# A helical minibinder on the sheet of ribosomal protein bL25

The surface covered on large ribosomal subunit protein bL25 from Gloeothece citriformis was a stretch of β-strands bordered by loops and a short helix, with aromatic and charged side chains intermixed. A 79-residue minibinder laid two helices across it. All structures and binding changes described here came from computational prediction, with nothing measured at the bench.

Target sequence: MQVTIECQKRPEGSKPNTLRRQGLIPAALYGHKGTESISLIIKEKDAQLLLKKASVNNTLVDVNIPDVPWSGKALIREVQTHPWKRFVYHLSFFSVAAHGKIDVVVPLNLVGESSGVKQGGIIEQVITEISVQCLPESIPETIEIDISPLKIGDSISVGDLQLSEGVTYLDDPTQTILTVMAPKKGSATEEETAEASA

Starting binder, the current lead at the outset: SLREREFTQMLALELKRKIREEEARSARLRRWSAGEGRRKLSRREYRQREENIESMEREFRMRKDVWLKDIKLYEEEED

## The helical rim and the central sheet

Trial 1 made p.Glu77Leu in the binder's tail, where the glutamate had hydrogen-bonded to target Asn17 and formed a salt bridge with Arg20. The result was a predicted loss. Leucine only grazed Asn17, and giving up the charge pairing with Arg20 was the likely cost.

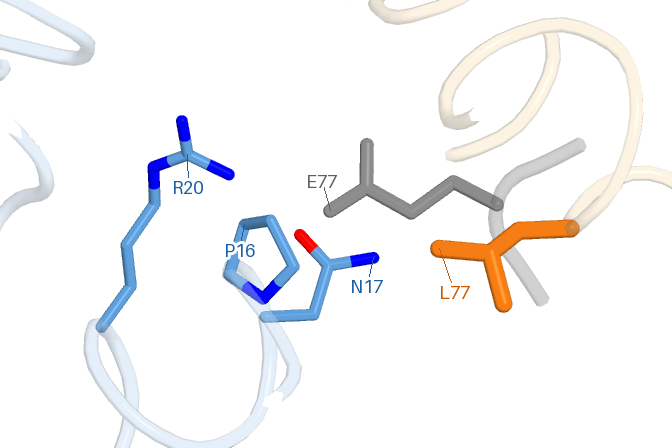
The p.Glu77Leu site, with the old side chain in gray, the new one in orange, and target Pro16, Asn17 and Arg20 in blue. Only one of the repeated predictions is pictured each time, with dashes for its possible hydrogen bonds; a bond that most other predictions lack is treated as absent in the text.

Trial 2 combined p.Leu29Met and p.Glu59Tyr. Leu29, on the first helix, had rested against target Leu170 and Asp171; Glu59, on the second, had contacted target Tyr30 and Phe94 and paired with Arg77. Together they gave a predicted loss. Methionine kept only Leu170, while tyrosine hydrogen-bonded to Arg77 and lay against Phe94 and Ile102. Aromatic packing may have been a poor exchange for a salt bridge, though either mutation could have been responsible.

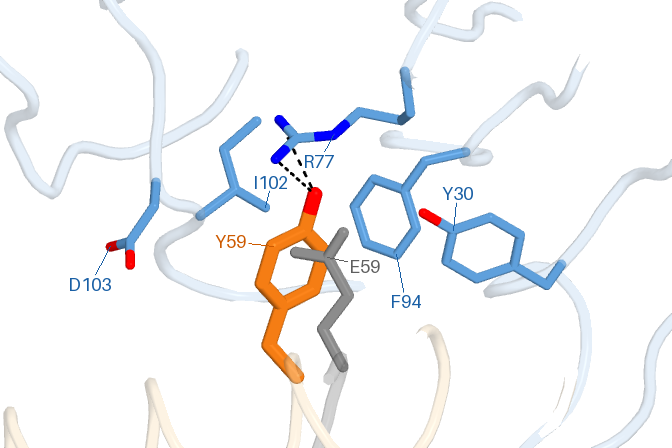
The p.Glu59Tyr site with target Tyr30, Arg77, Phe94 and Ile102.

In trial 3, p.Lys18Trp replaced a lysine paired with target Glu78, and p.Leu73Met a leucine resting on target Pro16. Predicted binding was essentially unchanged, and the starting design remained the current lead. Tryptophan leaned on Glu78, and methionine reached both Pro16 and Pro26, so new packing may have offset the missing salt bridge.

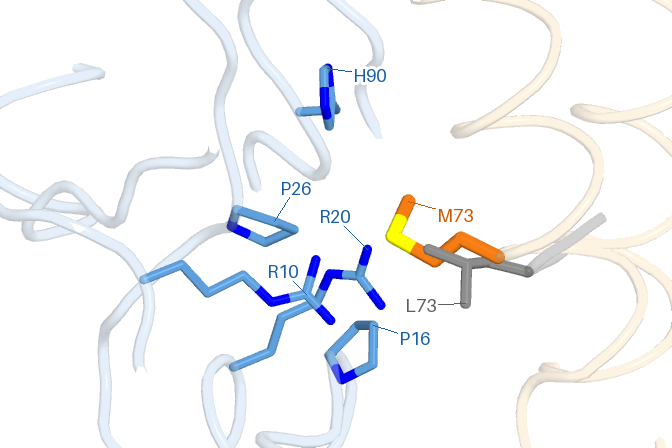
The p.Leu73Met site with target Arg10, Pro16 and Pro26.

Trial 4 introduced p.Thr8Met, where threonine had scarcely reached target Tyr89. The prediction held level, and the mutation was set aside. Methionine did settle against the ring, but that contact apparently added little.

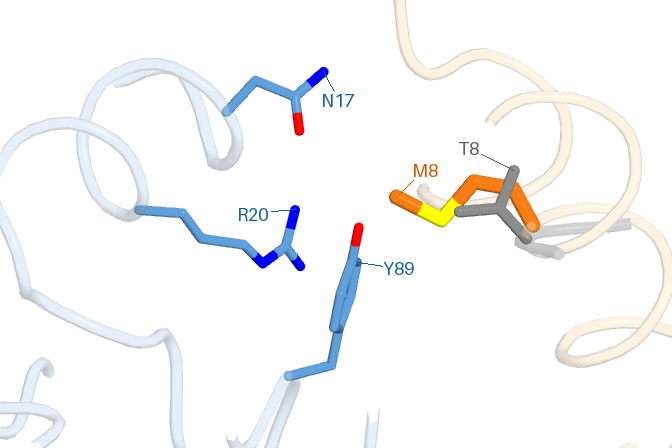
The p.Thr8Met site with target Asn17, Arg20 and Tyr89.

Trial 5 paired p.Met62Tyr with p.Asp70Gln. Met62 had covered target Tyr30, Gly31 and Thr35, while Asp70 had hydrogen-bonded to target Gln80 and His90. There was neither a predicted gain nor a loss, and the pair was dropped. Tyrosine added Gly34 and glutamine preserved the aspartate's partners, so both seemed to do much the same jobs as before.

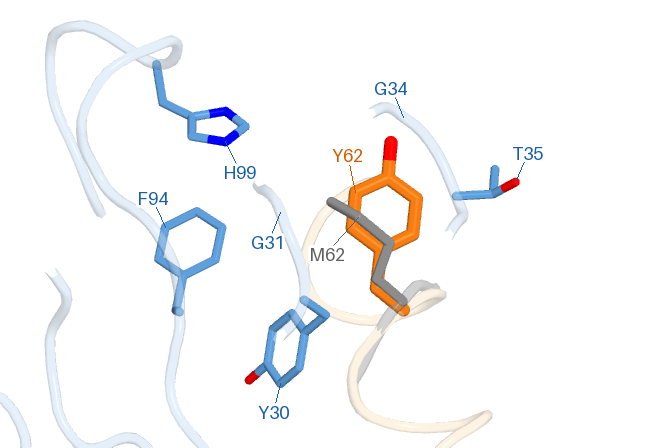
The p.Met62Tyr site with target Tyr30, Gly31, Gly34 and Thr35.

Trial 6 made p.Thr8Arg and p.Asp70Leu, replacing the threonine near target Tyr89 and the aspartate bonded to Gln80 and His90. A predicted gain made this the current lead. Arginine only brushed target Asn17 and Tyr89; leucine gave up the hydrogen bonds but stayed against His90, and binder Leu11 now met Gln80. A nonpolar side chain may suit the histidine ring while avoiding the cost of stripping water from a polar group, although neither mutation was tested alone.

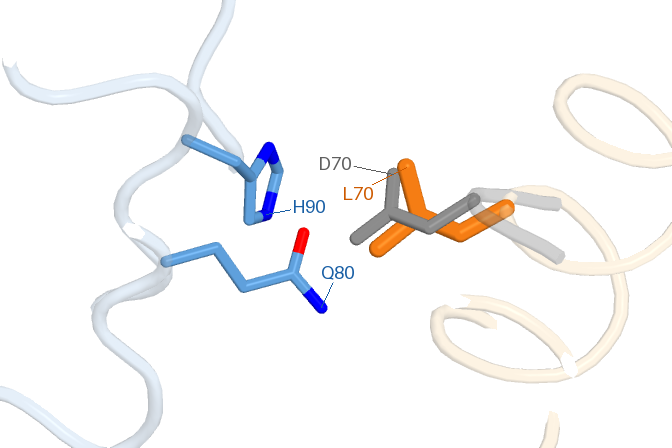
The p.Asp70Leu site with target Gln80 and His90.

## The Trp84 loop, the sheet and its margins

Trial 7 brought p.Arg3Leu and p.Phe7Leu to the start of the first helix. Arg3 had lain on target Trp84, and Phe7 against His82, Pro83 and Tyr89. The prediction hardly moved, so neither was kept. The leucines retained those partners, suggesting that packing mattered more here than charge or aromaticity.

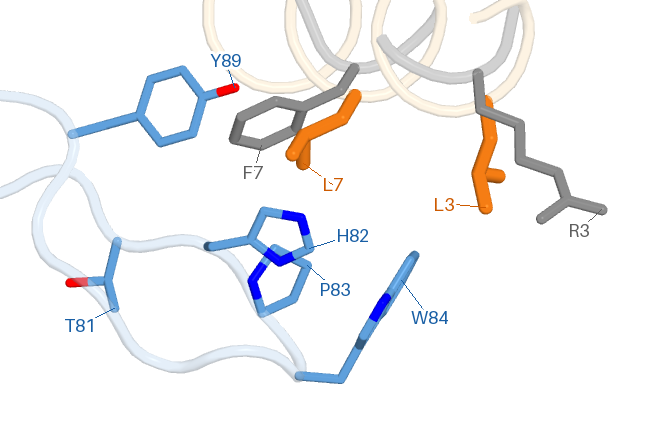
The p.Arg3Leu and p.Phe7Leu sites with target His82, Pro83, Trp84 and Tyr89.

Trial 8 tested p.Val66Asn, at a second-helix valine that touched target Tyr30 in the current lead. It yielded a slight predicted gain and was carried forward. Asparagine kept the Tyr30 contact and hydrogen-bonded to target Ser92. A similarly sized side chain able to engage that hydroxyl plausibly explained the benefit.

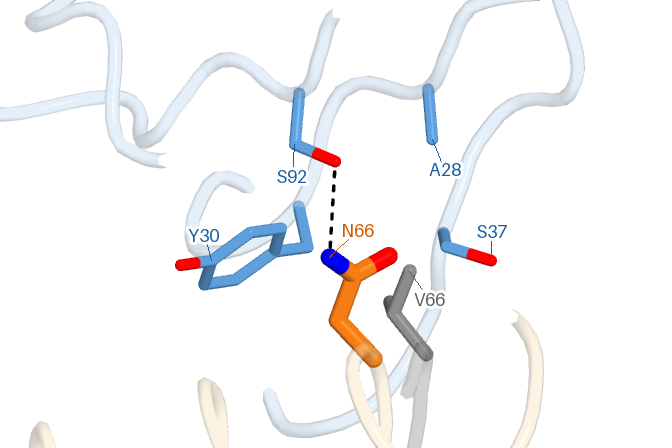
The p.Val66Asn site with target Ala28, Tyr30, Ser37 and Ser92.

In trial 9, p.Leu73Glu replaced a leucine that by then only skimmed target Arg10, Pro16 and His90. A predicted loss followed, even though glutamate formed a salt bridge with Arg10 and lay against Pro16. Given the earlier tolerance of methionine, the proline's surroundings probably preferred a nonpolar neighbour to a carboxylate.

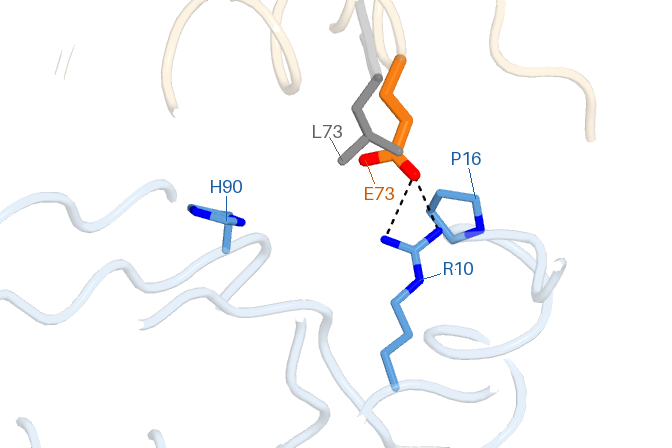
The p.Leu73Glu site with target Arg10, Pro16 and His90.

Trial 10 made p.Arg3Ile, again replacing the arginine on target Trp84. Predicted binding stayed about the same, and the current lead stood. Isoleucine also rested on the indole, which appeared to accept various side chains offering some aliphatic surface.

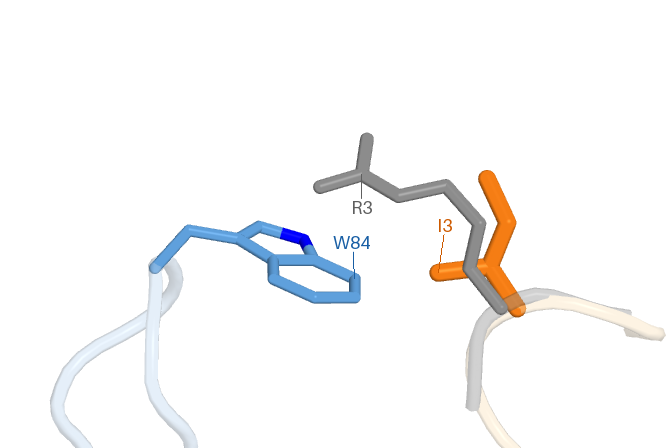
The p.Arg3Ile site with target Trp84.

## Around target Thr35, His82 and Glu78

Trial 11 joined p.Leu15Met to p.Asp65Lys. Leu15 had made glancing contact with target Glu78 and Gln80, as had Asp65 with target Thr35. The predicted effect was neutral, and the pair was not adopted. Methionine settled against Gln80, and lysine lay along Thr35 and hydrogen-bonded to it. The contacts did not explain why this closer fit brought no benefit.

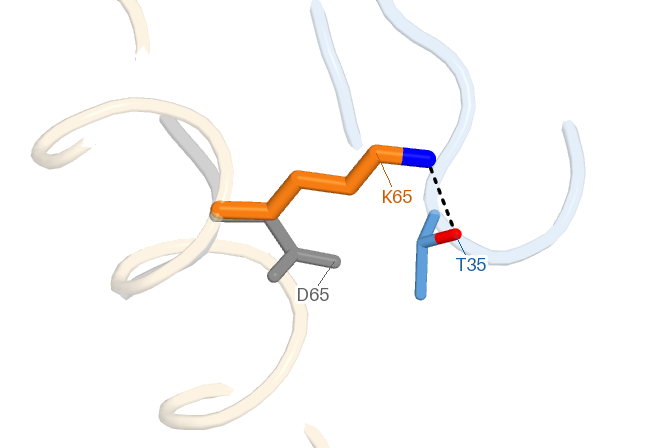
The p.Asp65Lys site with target Thr35.

Trial 12 combined p.Glu4Tyr and p.Phe7Ile. Glu4 had hydrogen-bonded to target His82 and Tyr89, while Phe7 had nestled against those residues and Pro83. This variant showed a predicted loss. Isoleucine kept the same partners, whereas tyrosine traded hydrogen bonds for packing against target His82, Phe87 and Tyr89. Binder Arg3 and Arg8 also disengaged from Trp84 and Tyr89, respectively. The bulky tyrosine may have unsettled this end of the helix, though the β-branched isoleucine could have contributed.

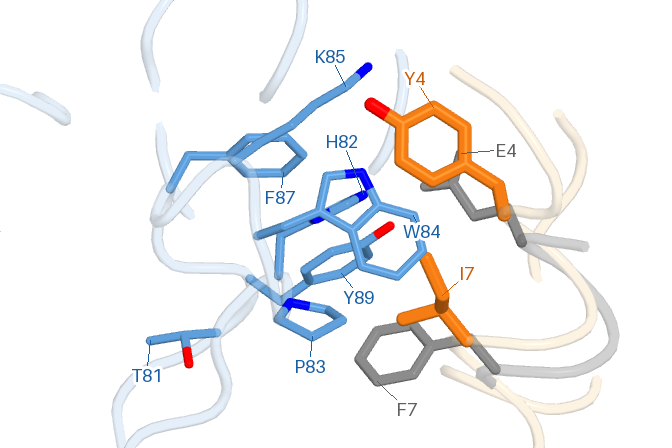
The p.Glu4Tyr and p.Phe7Ile sites with target His82, Pro83, Phe87 and Tyr89.

Trial 13 introduced p.Arg63Tyr and p.Asp79Gln. Arg63 had rested on target Tyr30, near the like-charged Arg77, and Asp79 had just reached target Asn17. The outcome was a predicted loss. Tyrosine retained Tyr30 and glutamine grazed target Lys15, but binder Arg8, Lys18 and Ser55 lost polar contacts. Any relief of charge repulsion was perhaps outweighed by those shifts, which could not be assigned to either mutation.

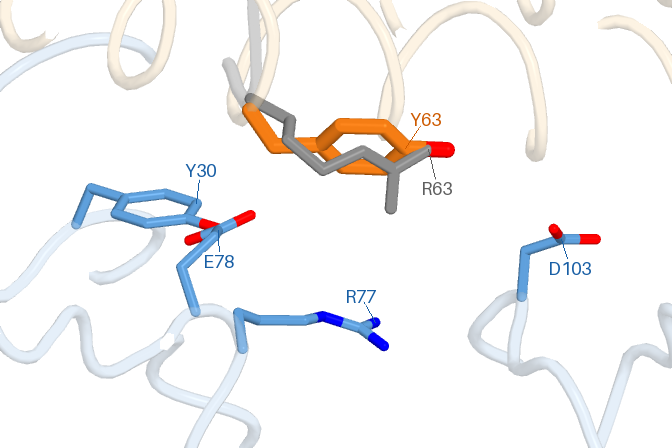
The p.Arg63Tyr site with target Tyr30, Arg77, Glu78 and Asp103.

Trial 14 paired p.Asp65Lys with p.Trp67Leu. Asp65 had sat at the fringe of target Thr35, while Trp67 had lain against target Glu78 and hydrogen-bonded to it. With a slight predicted gain, this became the current lead. Lysine again bonded to Thr35, leucine stayed against Glu78, and binder Arg63 now paired with that glutamate and no longer sat close to Arg77. The smaller leucine may have given Arg63 room, although similar pairing had appeared without benefit in trials 3 and 10, and neither mutation was isolated.

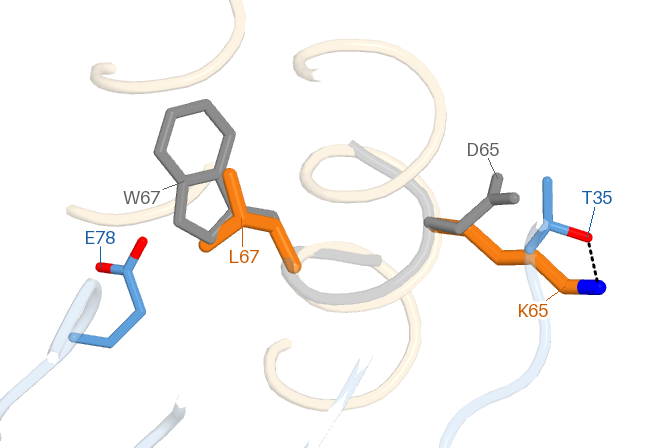
The p.Asp65Lys and p.Trp67Leu sites with target Thr35 and Glu78.

## The whole interface

The best design carried p.Thr8Arg, p.Asp65Lys, p.Val66Asn, p.Trp67Leu and p.Asp70Leu, which together amounted to a large predicted gain over the start, with a confidently modelled interface.

Final binder: SLREREFRQMLALELKRKIREEEARSARLRRWSAGEGRRKLSRREYRQREENIESMEREFRMRKKNLLKLIKLYEEEED

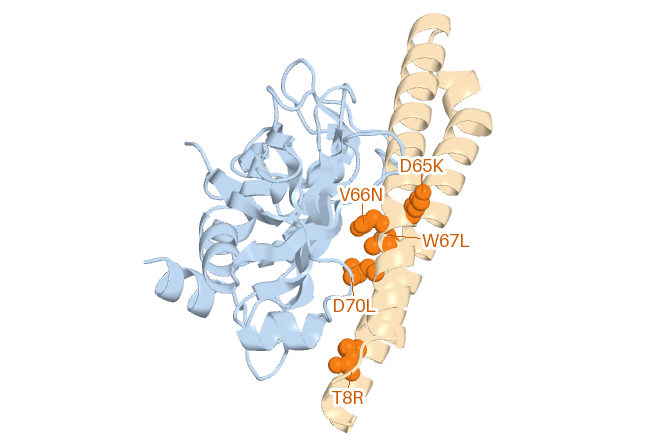
The final complex, with the target in pale blue, the binder in pale orange, and side chains differing from the start as orange spheres.

Across the sheet, the predictions favored packing interspersed with well-placed polar groups: binder Met62 on target Tyr30 and Phe94, Leu11 and Tyr74 on Gln80 and Tyr89, and a small amide at position 66 to reach Ser92. They also favored two pairs of binder residues: Leu70 on target His90 together with Arg8 by Tyr89, and, slightly, Leu67 on target Glu78 together with Lys65 at Thr35.

The favored designs kept acids at binder positions 59 and 77, opposite target Arg77 and Arg20, and arginine at 63. At one edge, binder Arg25 paired with target Asp103 and Asp171 while Leu29 covered Leu170. At the Trp84 loop, binder Glu4 bonded to target His82, and positions 3 and 7 tolerated leucine.

The predictions argued against leucine at binder position 77, glutamate at 73 and, less certainly because other mutations accompanied them, tyrosine at 4, 59 or 63. Extra contact from a larger side chain was not in itself enough for a predicted gain.